An arginine on a strand near the start of the target chain stood out in this site, because an acidic, an aliphatic and two aromatic antibody side chains all converged on it. The target was rat urinary protein 3, and the binder was an antibody Fv. Every structure and outcome here was computed rather than measured, with effects on binding judged by how a model scored the interface.

The target sequence was: LQCFRCISFDSTGFCYVGRHICQTYPDEICAWVVVTTRDGKFVYGNQSCAECNATTVEHGSLIVSTNCCSATPFCNMVHR

The starting design was: VH: QVQLQESGPGLVKPSETLSLTCTVSGFSISFQLFHWVRQAPGKGLEWLGVIFGEENPQYNTPFTSRLTISVDTSKNQFSLKLSSVTAADTAVYYCARERSFALGHWGQGTLVTVSS VL: EIVLTQSPDFQSVTPKEKVTITCRASQSVFLSLHWYQQKPDQSPKLLIKHAFTLASGIPSRFSGSGSGTDFTLTINSLEAEDAATYYCQQSNTYPWTFGQGTKLEIK

Modelled complex:
């Protein structure tokens, strides 16, 4: 499965660091992560090929939301 | 199981080119991200660069003029060439596989000594 | 380039004690900070990814915390096998960089 890979994207979904394509290993699917403050302000996000379970985790003052998909190639697209 | 194995000469003369190969078994290297990292004896880890399948690599800044990282998909291998070596290039050289921006699998490393 | 500074450089510790190692980044790396363990004559081993997530197969006595510029690796009840050198590494910005390392020895 091919996915988008991005080290960092902004609140519009633009990848400003590390834009590439990755191929999943058999235990991986497409993933994207969105990190916000507790009051909902965007901090950053990433896209990857990962062992992925959908979660939302509080970490200090941050909310880390992990999202997973596998239905189609590049399903981890984020909006611009 | 994915395995990474570095190979190449253990001794290189100053001013010559250091050449290493990382052989990957268990998976195709197409669209995978592999890194080279080195460690001088008694020192810390130094990131050298990454290659994205057959695409242009990214190199650590001090090495941009001397370092070439390449891939041979037919042999499932990554290679490192470092030109004009000095004693400062003596190190254990590791290849490593990236997963989710972290280096999760490492080769065993190979010591390269630069000496007359 | 983002410089990672670890503290302490060296620590001699007693089994069963809690150990804390810090890593400070010269600029924010958000959560893109990873920890590795390296035993003598061995390759580095990934312990913690993305500041706080344990890598597969890593004992729960290891934990990570922090964000931005200040990060901590904690070993809650040190075991003899934890004697090693520990490195932080950032993946937020190319070039990727490692901290200088923290060596733990057992008393």
């Amino acid at each position: 499965l091919q996915c988008f890979r991005c080290i960092s994207f902004d609140s519009t979904g633009f990848c400003y660091v590390g834009r590439h394509i990755c191929q999943t290993y058999p235990d991986e699917i497409c993933a994207w992560v969105v990190v916000t403050t507790r009051d909902g302000k965007f901090v950053y996000g990433n896209q990857s090929c990962a062992e992925c379970n959908a979660t939302t985790v509080e970490h200090g003052s941050l909310i880390v939301s992990t999202n997973c998909c596998s239905a189609t190639p590049f399903c981890n697209m984020v909006h611009r | 199981q994915v395995q990474l194995q570095e190979s190449g000469p253990g001794l290189v003369k100053p001013s010559e080119t250091l050449s290493l190969t990382c052989t990957v078994s268990g998976f195709s290297i197409s669209f995978q991200l592999f890194h080279w990292v080195r460690q001088a004896p008694g020192k810390g880890l130094e990131w050298l660069g990454v290659i994205f399948g057959e695409e242009n690599p990214q190199y650590n800044t001090p090495f941009t003029s001397r370092l070439t990282i390449s891939v041979d998909t037919s042999k499932n291998q990554f290679s490192l060439k470092l030109s004009s070596v000095t004693a400062a290039d003596t190190a254990v050289y590791y290849c490593a596989r990236e997963r989710s921006f972290a280096l999760g699998h490492w080769g065993q490393g190979t010591l390269v000594t630069v000496s007359s | 380039e983002i410089v990672l500074t670890q503290s302490p450089d060296f620590q001699s510790v007693t089994p069963k004690e809690k150990v804390t190692i810090t890593c400070r980044a010269s600029q924010s790396v958000f959560l893109s900070l990873h920890w590795y363990q390296q035993k003598p004559d061995q390759s580095p081993k990934l312990l913690i990814k993305h500041a706080f997530t344990l890598a597969s197969g890593i004992p729960s006595r290891f934990s990570g915390s922090g964000s931005g510029t200040d990060f901590t690796l904690t070993i809650n009840s040190l075991e003899a096998e934890d004697a090693a050198t520990y490195y932080c590494q950032q993946s937020n910005t190319y070039p990727w960089t490692f901290g200088q390392g923290t060596k733990l020895e057992i008393k």

Numbering ran sequentially along each chain, without an antibody scheme. That arginine, target Arg5, met heavy-chain Leu33, Glu98 and Phe101, and light-chain Tyr94. The heavy chain also covered the target from His20 to Glu28, while the light chain lay against a largely hydrophobic patch including target Val35, Val57, Leu62 and Val64. Each candidate was built from, and compared with, the best design so far, which we can call the reference.

The first candidate put threonine in place of heavy-chain Phe52, and it was about level with the reference by the score. The phenyl ring had rested against target His20, and the much smaller threonine did too. Heavy-chain Leu33 and Asn56 also picked up that histidine, perhaps offsetting contacts lost elsewhere.

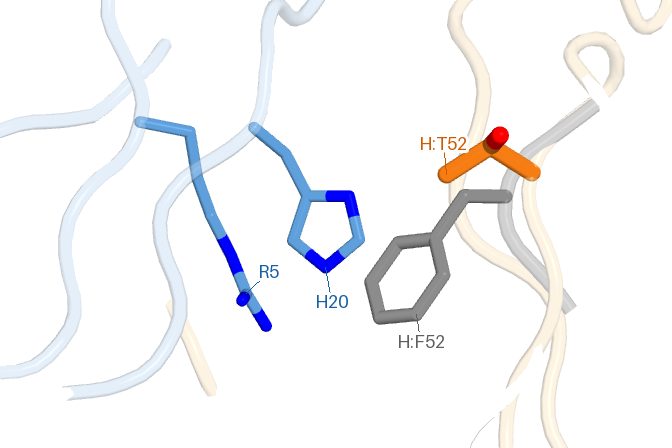
Threonine in place of heavy-chain Phe52, with the old side chain gray, the new one orange, and target Arg5 and His20 blue. Each close-up shows one of several predicted models, with close polar atoms joined by dashes; the text follows the consensus of the predictions, so the two can differ.

Glutamine in place of the same heavy-chain Phe52 was predicted to be harmless, though no improvement. It stayed against target His20 and hydrogen-bonded to both that residue and the Ile21 backbone. An amide must give up water to make such bonds, which may explain why they bought nothing.

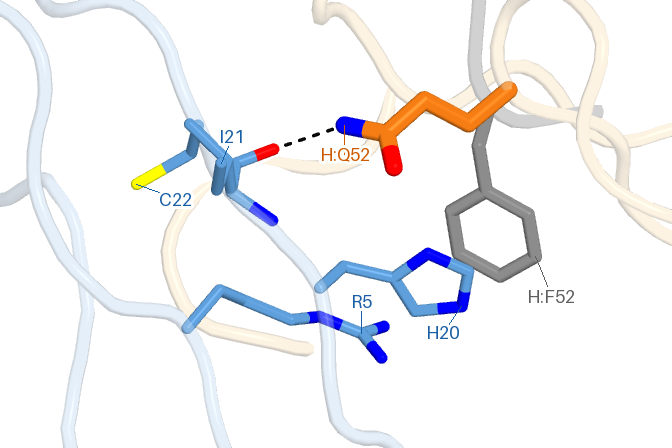
Glutamine in place of heavy-chain Phe52, near target His20, Ile21 and Cys22.

Next came glutamine in place of heavy-chain Glu98, with serine in place of light-chain Phe52, a pair that was far inferior by the score. The glutamate had formed a salt bridge with target Arg5, and the phenylalanine had covered target Val57, His59 and Val64. Afterwards, the antibody could not be placed reliably on the target. Losing either the charge or the hydrophobic cover could have been responsible, or both together.

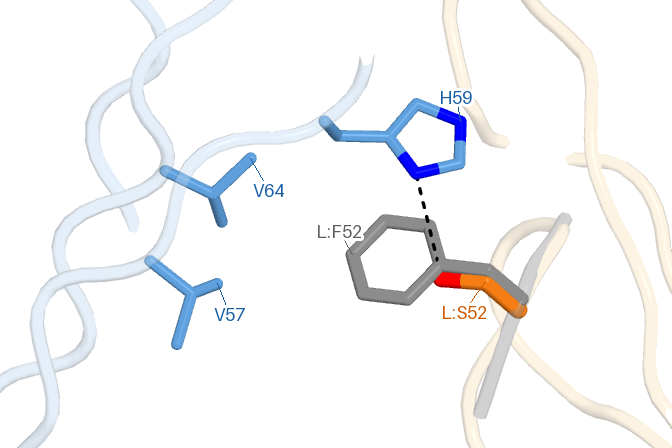
Serine in place of light-chain Phe52, with target Val57, His59 and Val64.

Another candidate combined tyrosine in place of heavy-chain Phe52, histidine in place of light-chain Leu31 and aspartate in place of light-chain Ser32. It was predicted to be harmful. The tyrosine added a hydrogen bond to the target's Ile21 backbone. The histidine kept target Leu62 and bonded to Tyr44 but gave up Val35, while the aspartate only grazed target Ile7. Light-chain Tyr94 also let go of target Arg5 and Ile7. Polar groups may have suited this greasy surface poorly, although no change was isolated.

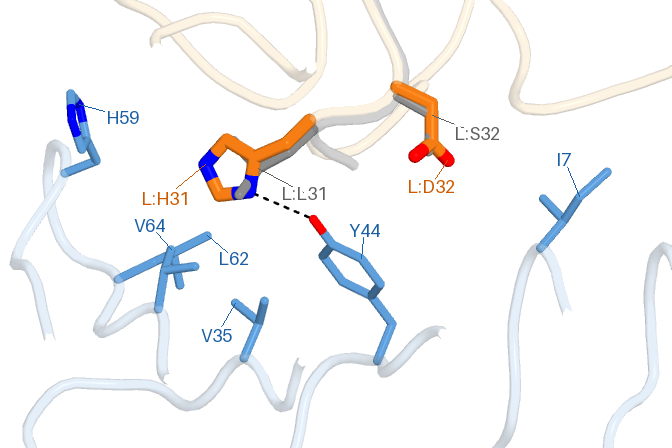
Histidine and aspartate in place of light-chain Leu31 and Ser32, near target Ile7, Val35, Tyr44 and Leu62.

With asparagine in place of heavy-chain Leu33, the score hardly moved, and the reference stayed. Both side chains lay against target Arg5. They are similar in size, so filling the space seemed to matter more here than being hydrophobic.

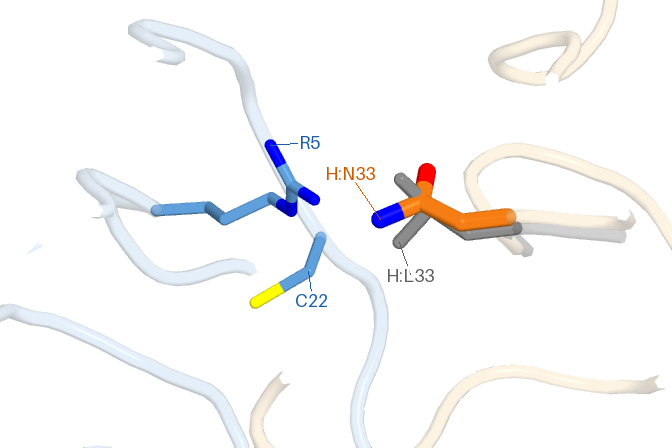
Asparagine in place of heavy-chain Leu33, beside target Arg5 and Cys22.

Isoleucine in place of heavy-chain Ser100 was inferior by the score. The serine had hydrogen-bonded to the backbone of target Cys49, whereas isoleucine leaned on Ala50. Heavy-chain Phe31 lost its backbone bond to target Gln23, and heavy-chain Arg99 its salt bridge to target Asp27. Earlier candidates had shed the Cys49 bond without penalty, so the likelier problem was a branched side chain pushing neighbouring loops out of position.

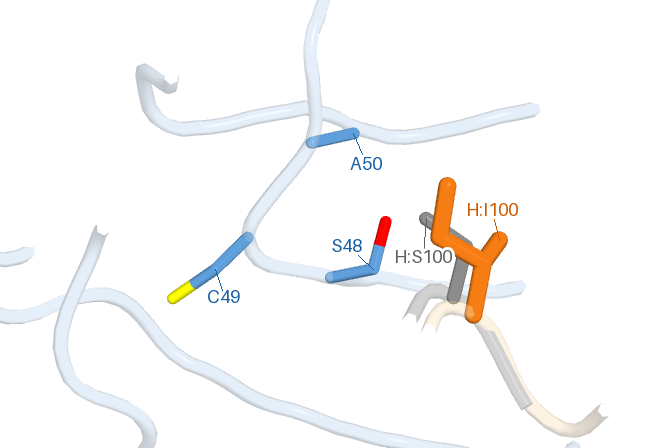
Isoleucine in place of heavy-chain Ser100, beside target Ser48, Cys49 and Ala50.

Glycine in place of heavy-chain Phe31, together with aspartate in place of light-chain Tyr94, was probably inferior by the score. Glycine preserved the backbone bond to target Gln23 but had no side chain to pack there. The tyrosine had bonded to target Arg5 and touched Ile7. You might expect aspartate to pair with that arginine, yet it found no stable partner, perhaps because it was too short.

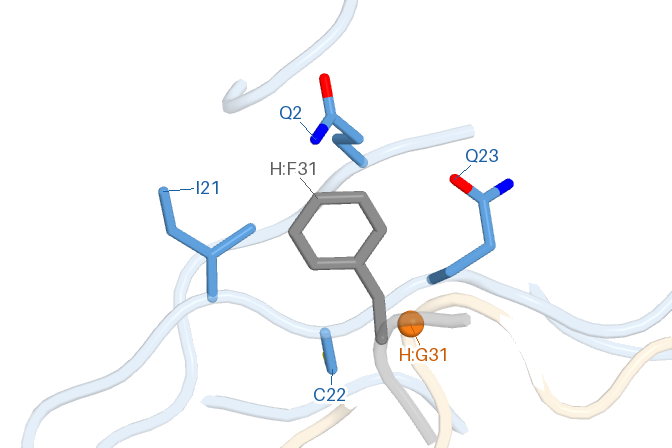
Glycine in place of heavy-chain Phe31, near target Gln2, Cys22 and Gln23.

Then came valine in place of light-chain Phe52, a change predicted to be harmful. Where the ring had spanned target Val57, His59 and Val64, valine merely brushed His59. Light-chain Leu31 also came away from target Val35 and Leu62. Hydrophobic character alone was apparently insufficient, and this patch seemed to need the reach of a broad side chain.

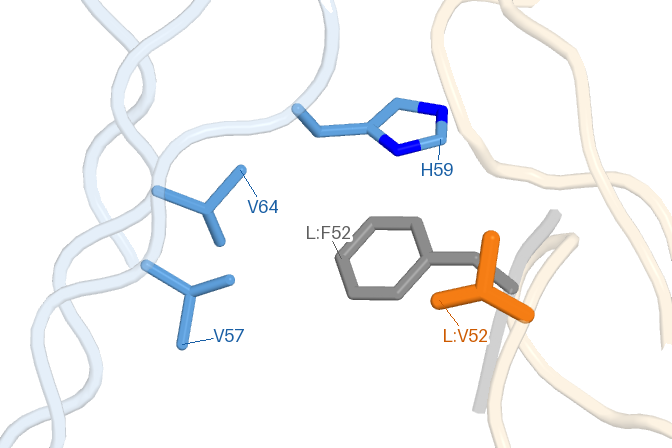
Valine in place of light-chain Phe52, facing target Val57, His59 and Val64.

A candidate with lysine in place of light-chain Leu31 and isoleucine in place of light-chain Asn92 was predicted to be very harmful. Lysine left the leucine's partners, target Val35 and Leu62, and bonded to His59. The isoleucine engaged more than the asparagine had, touching target Tyr44 and bonding through its backbone to Ser8. Meanwhile, light-chain Phe52 lost target Val64, and light-chain Gly66 lost its bond to target His59. A charge disturbing the hydrophobic patch was a plausible cause, though the isoleucine could not be cleared.

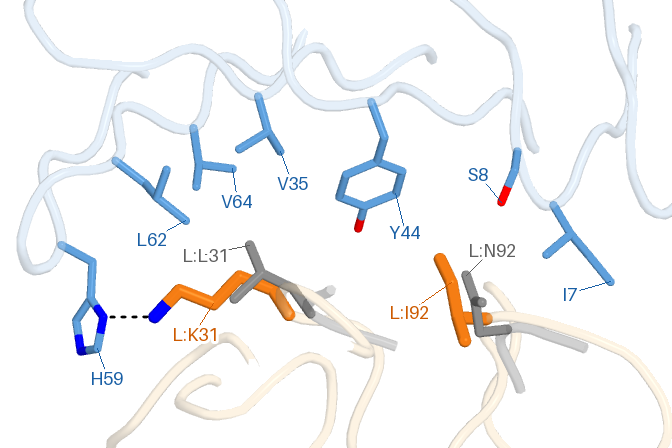
Lysine and isoleucine in place of light-chain Leu31 and Asn92, near target Ser8, Tyr44, His59 and Leu62.

Glutamine in place of heavy-chain Ser100 and tyrosine in place of light-chain Leu31 gave a candidate far inferior by the score. Glutamine traded the bond to target Cys49 for contact with Ala50, and the backbone pairing with target Gln23 disappeared, as it had with isoleucine there. The tyrosine settled on target His59 and Val64 instead of Val35 and Leu62. Both replacements were larger, so crowding at either site could have contributed.

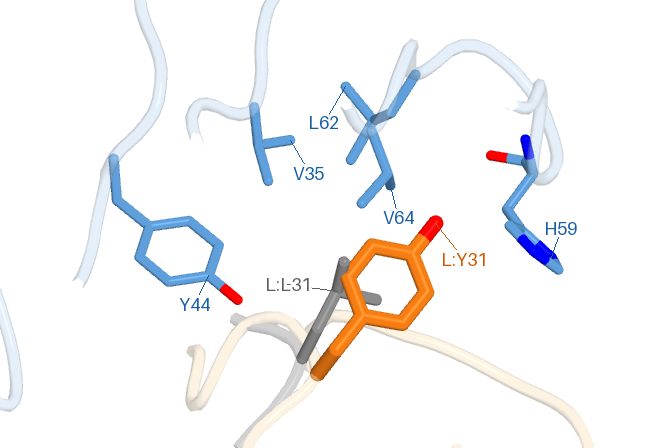
Tyrosine in place of light-chain Leu31, among target Val35, His59, Leu62 and Val64.

The next candidate carried leucine in place of both heavy-chain Phe34 and Phe52, and serine in place of heavy-chain Arg99. It was slightly superior by the score and became the reference. Heavy-chain position 34 went from marginal contact to nothing steady, and Leu52 still met target His20. The arginine had formed salt bridges with target Asp27 and Glu28; serine hydrogen-bonded to Glu28, while heavy-chain Arg97 took over that residue's salt bridge. Heavy-chain Ser100 now paired backbone to backbone with target Cys49. The loop may have seated more comfortably, but the credit belonged to the set.

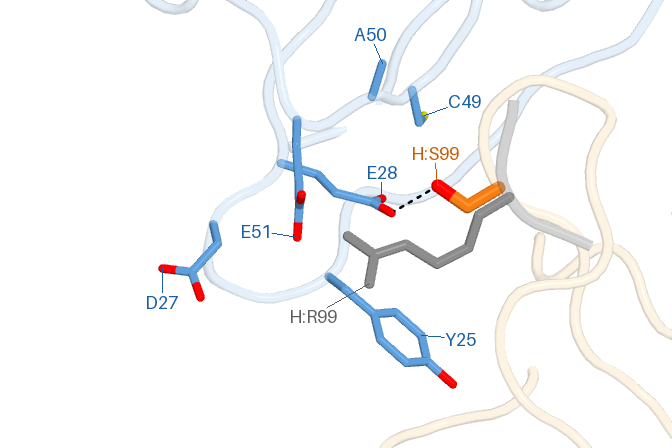
Serine in place of heavy-chain Arg99, near target Tyr25, Asp27, Glu28 and Cys49.

Leucine in place of light-chain Phe30 was predicted to be slightly helpful, and it was carried forward. The ring had touched target Val43 and Tyr44, and leucine kept only Tyr44. Elsewhere, heavy-chain Leu33 gained contact with target Cys22. These contacts did not clearly explain the small gain.

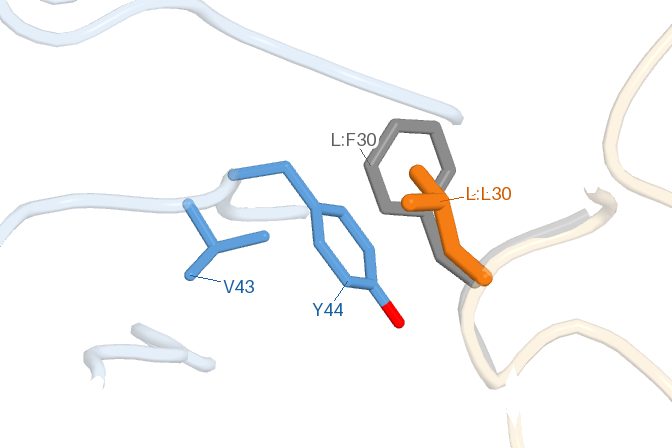
Leucine in place of light-chain Phe30, beside target Val43 and Tyr44.

Three heavy-chain changes followed: asparagine in place of Phe31, aspartate in place of Asn56 and threonine in place of Pro57. Together they were predicted to be neutral and were not kept. The new asparagine retained the backbone bond to target Gln23 and contact with Cys22, exchanging Gln2 for Ile21. The aspartate scarcely reached target His20, and the threonine, like the proline, had no lasting contact.

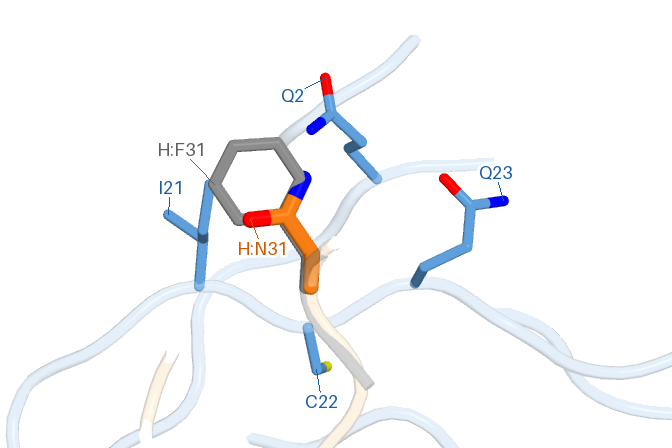
Asparagine in place of heavy-chain Phe31, with target Gln2, Ile21, Cys22 and Gln23.

On its own, aspartate in place of heavy-chain Asn56 roughly tied with the reference, which remained as it was. Neither side chain held on to the target, so the added charge presumably faced solvent and had little to act on.

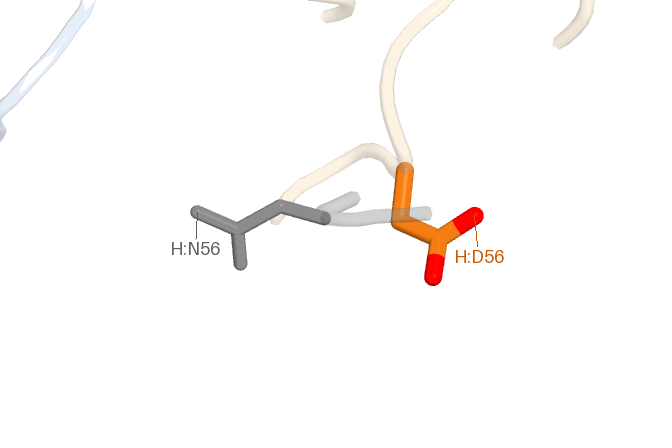
Aspartate in place of heavy-chain Asn56, with no target residue near enough to draw.

Asparagine in place of heavy-chain Phe31 returned, now with leucine in place of heavy-chain Phe101. This candidate was superior by the score and became the reference. The asparagine again touched target Ile21 and Cys22 and kept the Gln23 backbone bond. Leucine occupied the ring's pocket among target Arg5, Cys6, Ile7, Asn46 and Ser48, dropping only Gln47. The asparagine's earlier appearance in a neutral set hinted that leucine fitted the pocket better, but leucine was never tested alone.

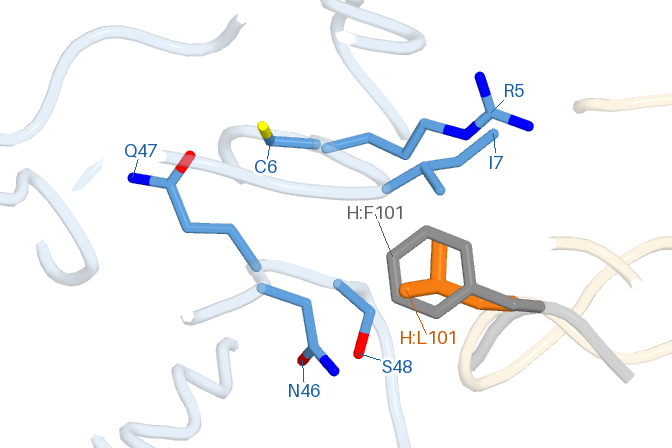
Leucine in place of heavy-chain Phe101, among target Arg5, Ile7, Asn46, Gln47 and Ser48.

Another candidate had methionine in place of heavy-chain Phe27, tyrosine in place of light-chain Leu30 and threonine in place of light-chain Lys49. The set was predicted to be harmless but offered no gain and was left behind. Methionine kept the contact with target Tyr25, tyrosine reached target Val43 as well as Tyr44, and threonine gave up a faint contact with target Glu51. New hydrogen bonds from the heavy-chain amino terminus to target Tyr25 may have balanced packing lost elsewhere.

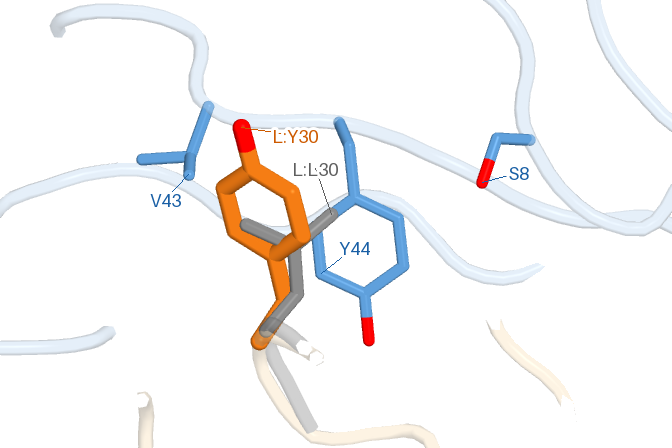
Tyrosine in place of light-chain Leu30, near target Ser8, Val43 and Tyr44.

The best design overall therefore carried heavy-chain Asn31, Leu34, Leu52, Ser99 and Leu101, along with light-chain Leu30. It was far superior to the start by the score, and its interface was predicted with confidence.

Its sequence was: VH: QVQLQESGPGLVKPSETLSLTCTVSGFSISNQLLHWVRQAPGKGLEWLGVILGEENPQYNTPFTSRLTISVDTSKNQFSLKLSSVTAADTAVYYCARESSLALGHWGQGTLVTVSS VL: EIVLTQSPDFQSVTPKEKVTITCRASQSVLLSLHWYQQKPDQSPKLLIKHAFTLASGIPSRFSGSGSGTDFTLTINSLEAEDAATYYCQQSNTYPWTFGQGTKLEIK

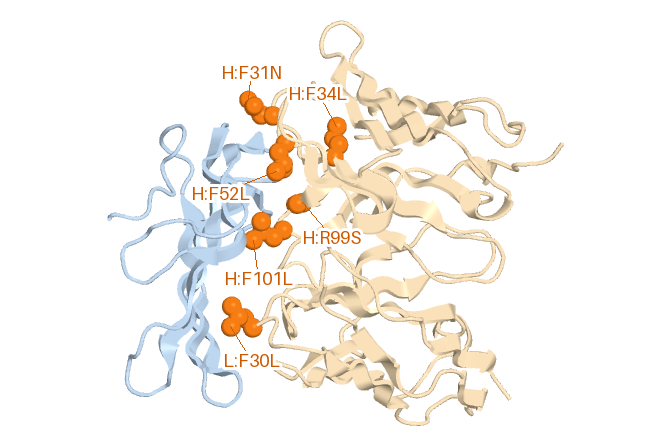
The whole final complex, with the target pale blue, the binder pale orange and the side chains that differ from the start as orange spheres.

So what did this target want? Around target Arg5 and Ile7, the predictions favored a hydrophobic side chain at heavy-chain 101, leucine in the best design, supported by acidic heavy-chain Glu98 and aromatic light-chain Tyr94 and Trp96. On the hydrophobic patch, they favored a broad ring at light-chain 52 and leucine at light-chain 31, with a slight preference for leucine at light-chain 30 against target Tyr44. They also favored backbone pairing from heavy-chain 31 and 100 to target Gln23 and Cys49, with small serines at heavy-chain 99 and 100 and heavy-chain Arg97 holding target Tyr25 and Glu28. Heavy-chain 52 tolerated varied chemistry.

The clearest things to avoid were bulk at heavy-chain 100 and a small side chain at light-chain 52. Polar, charged or larger residues at light-chain 31, and replacing heavy-chain Glu98 or, less certainly, light-chain Tyr94, also looked unfavorable, although that evidence came only from combined changes.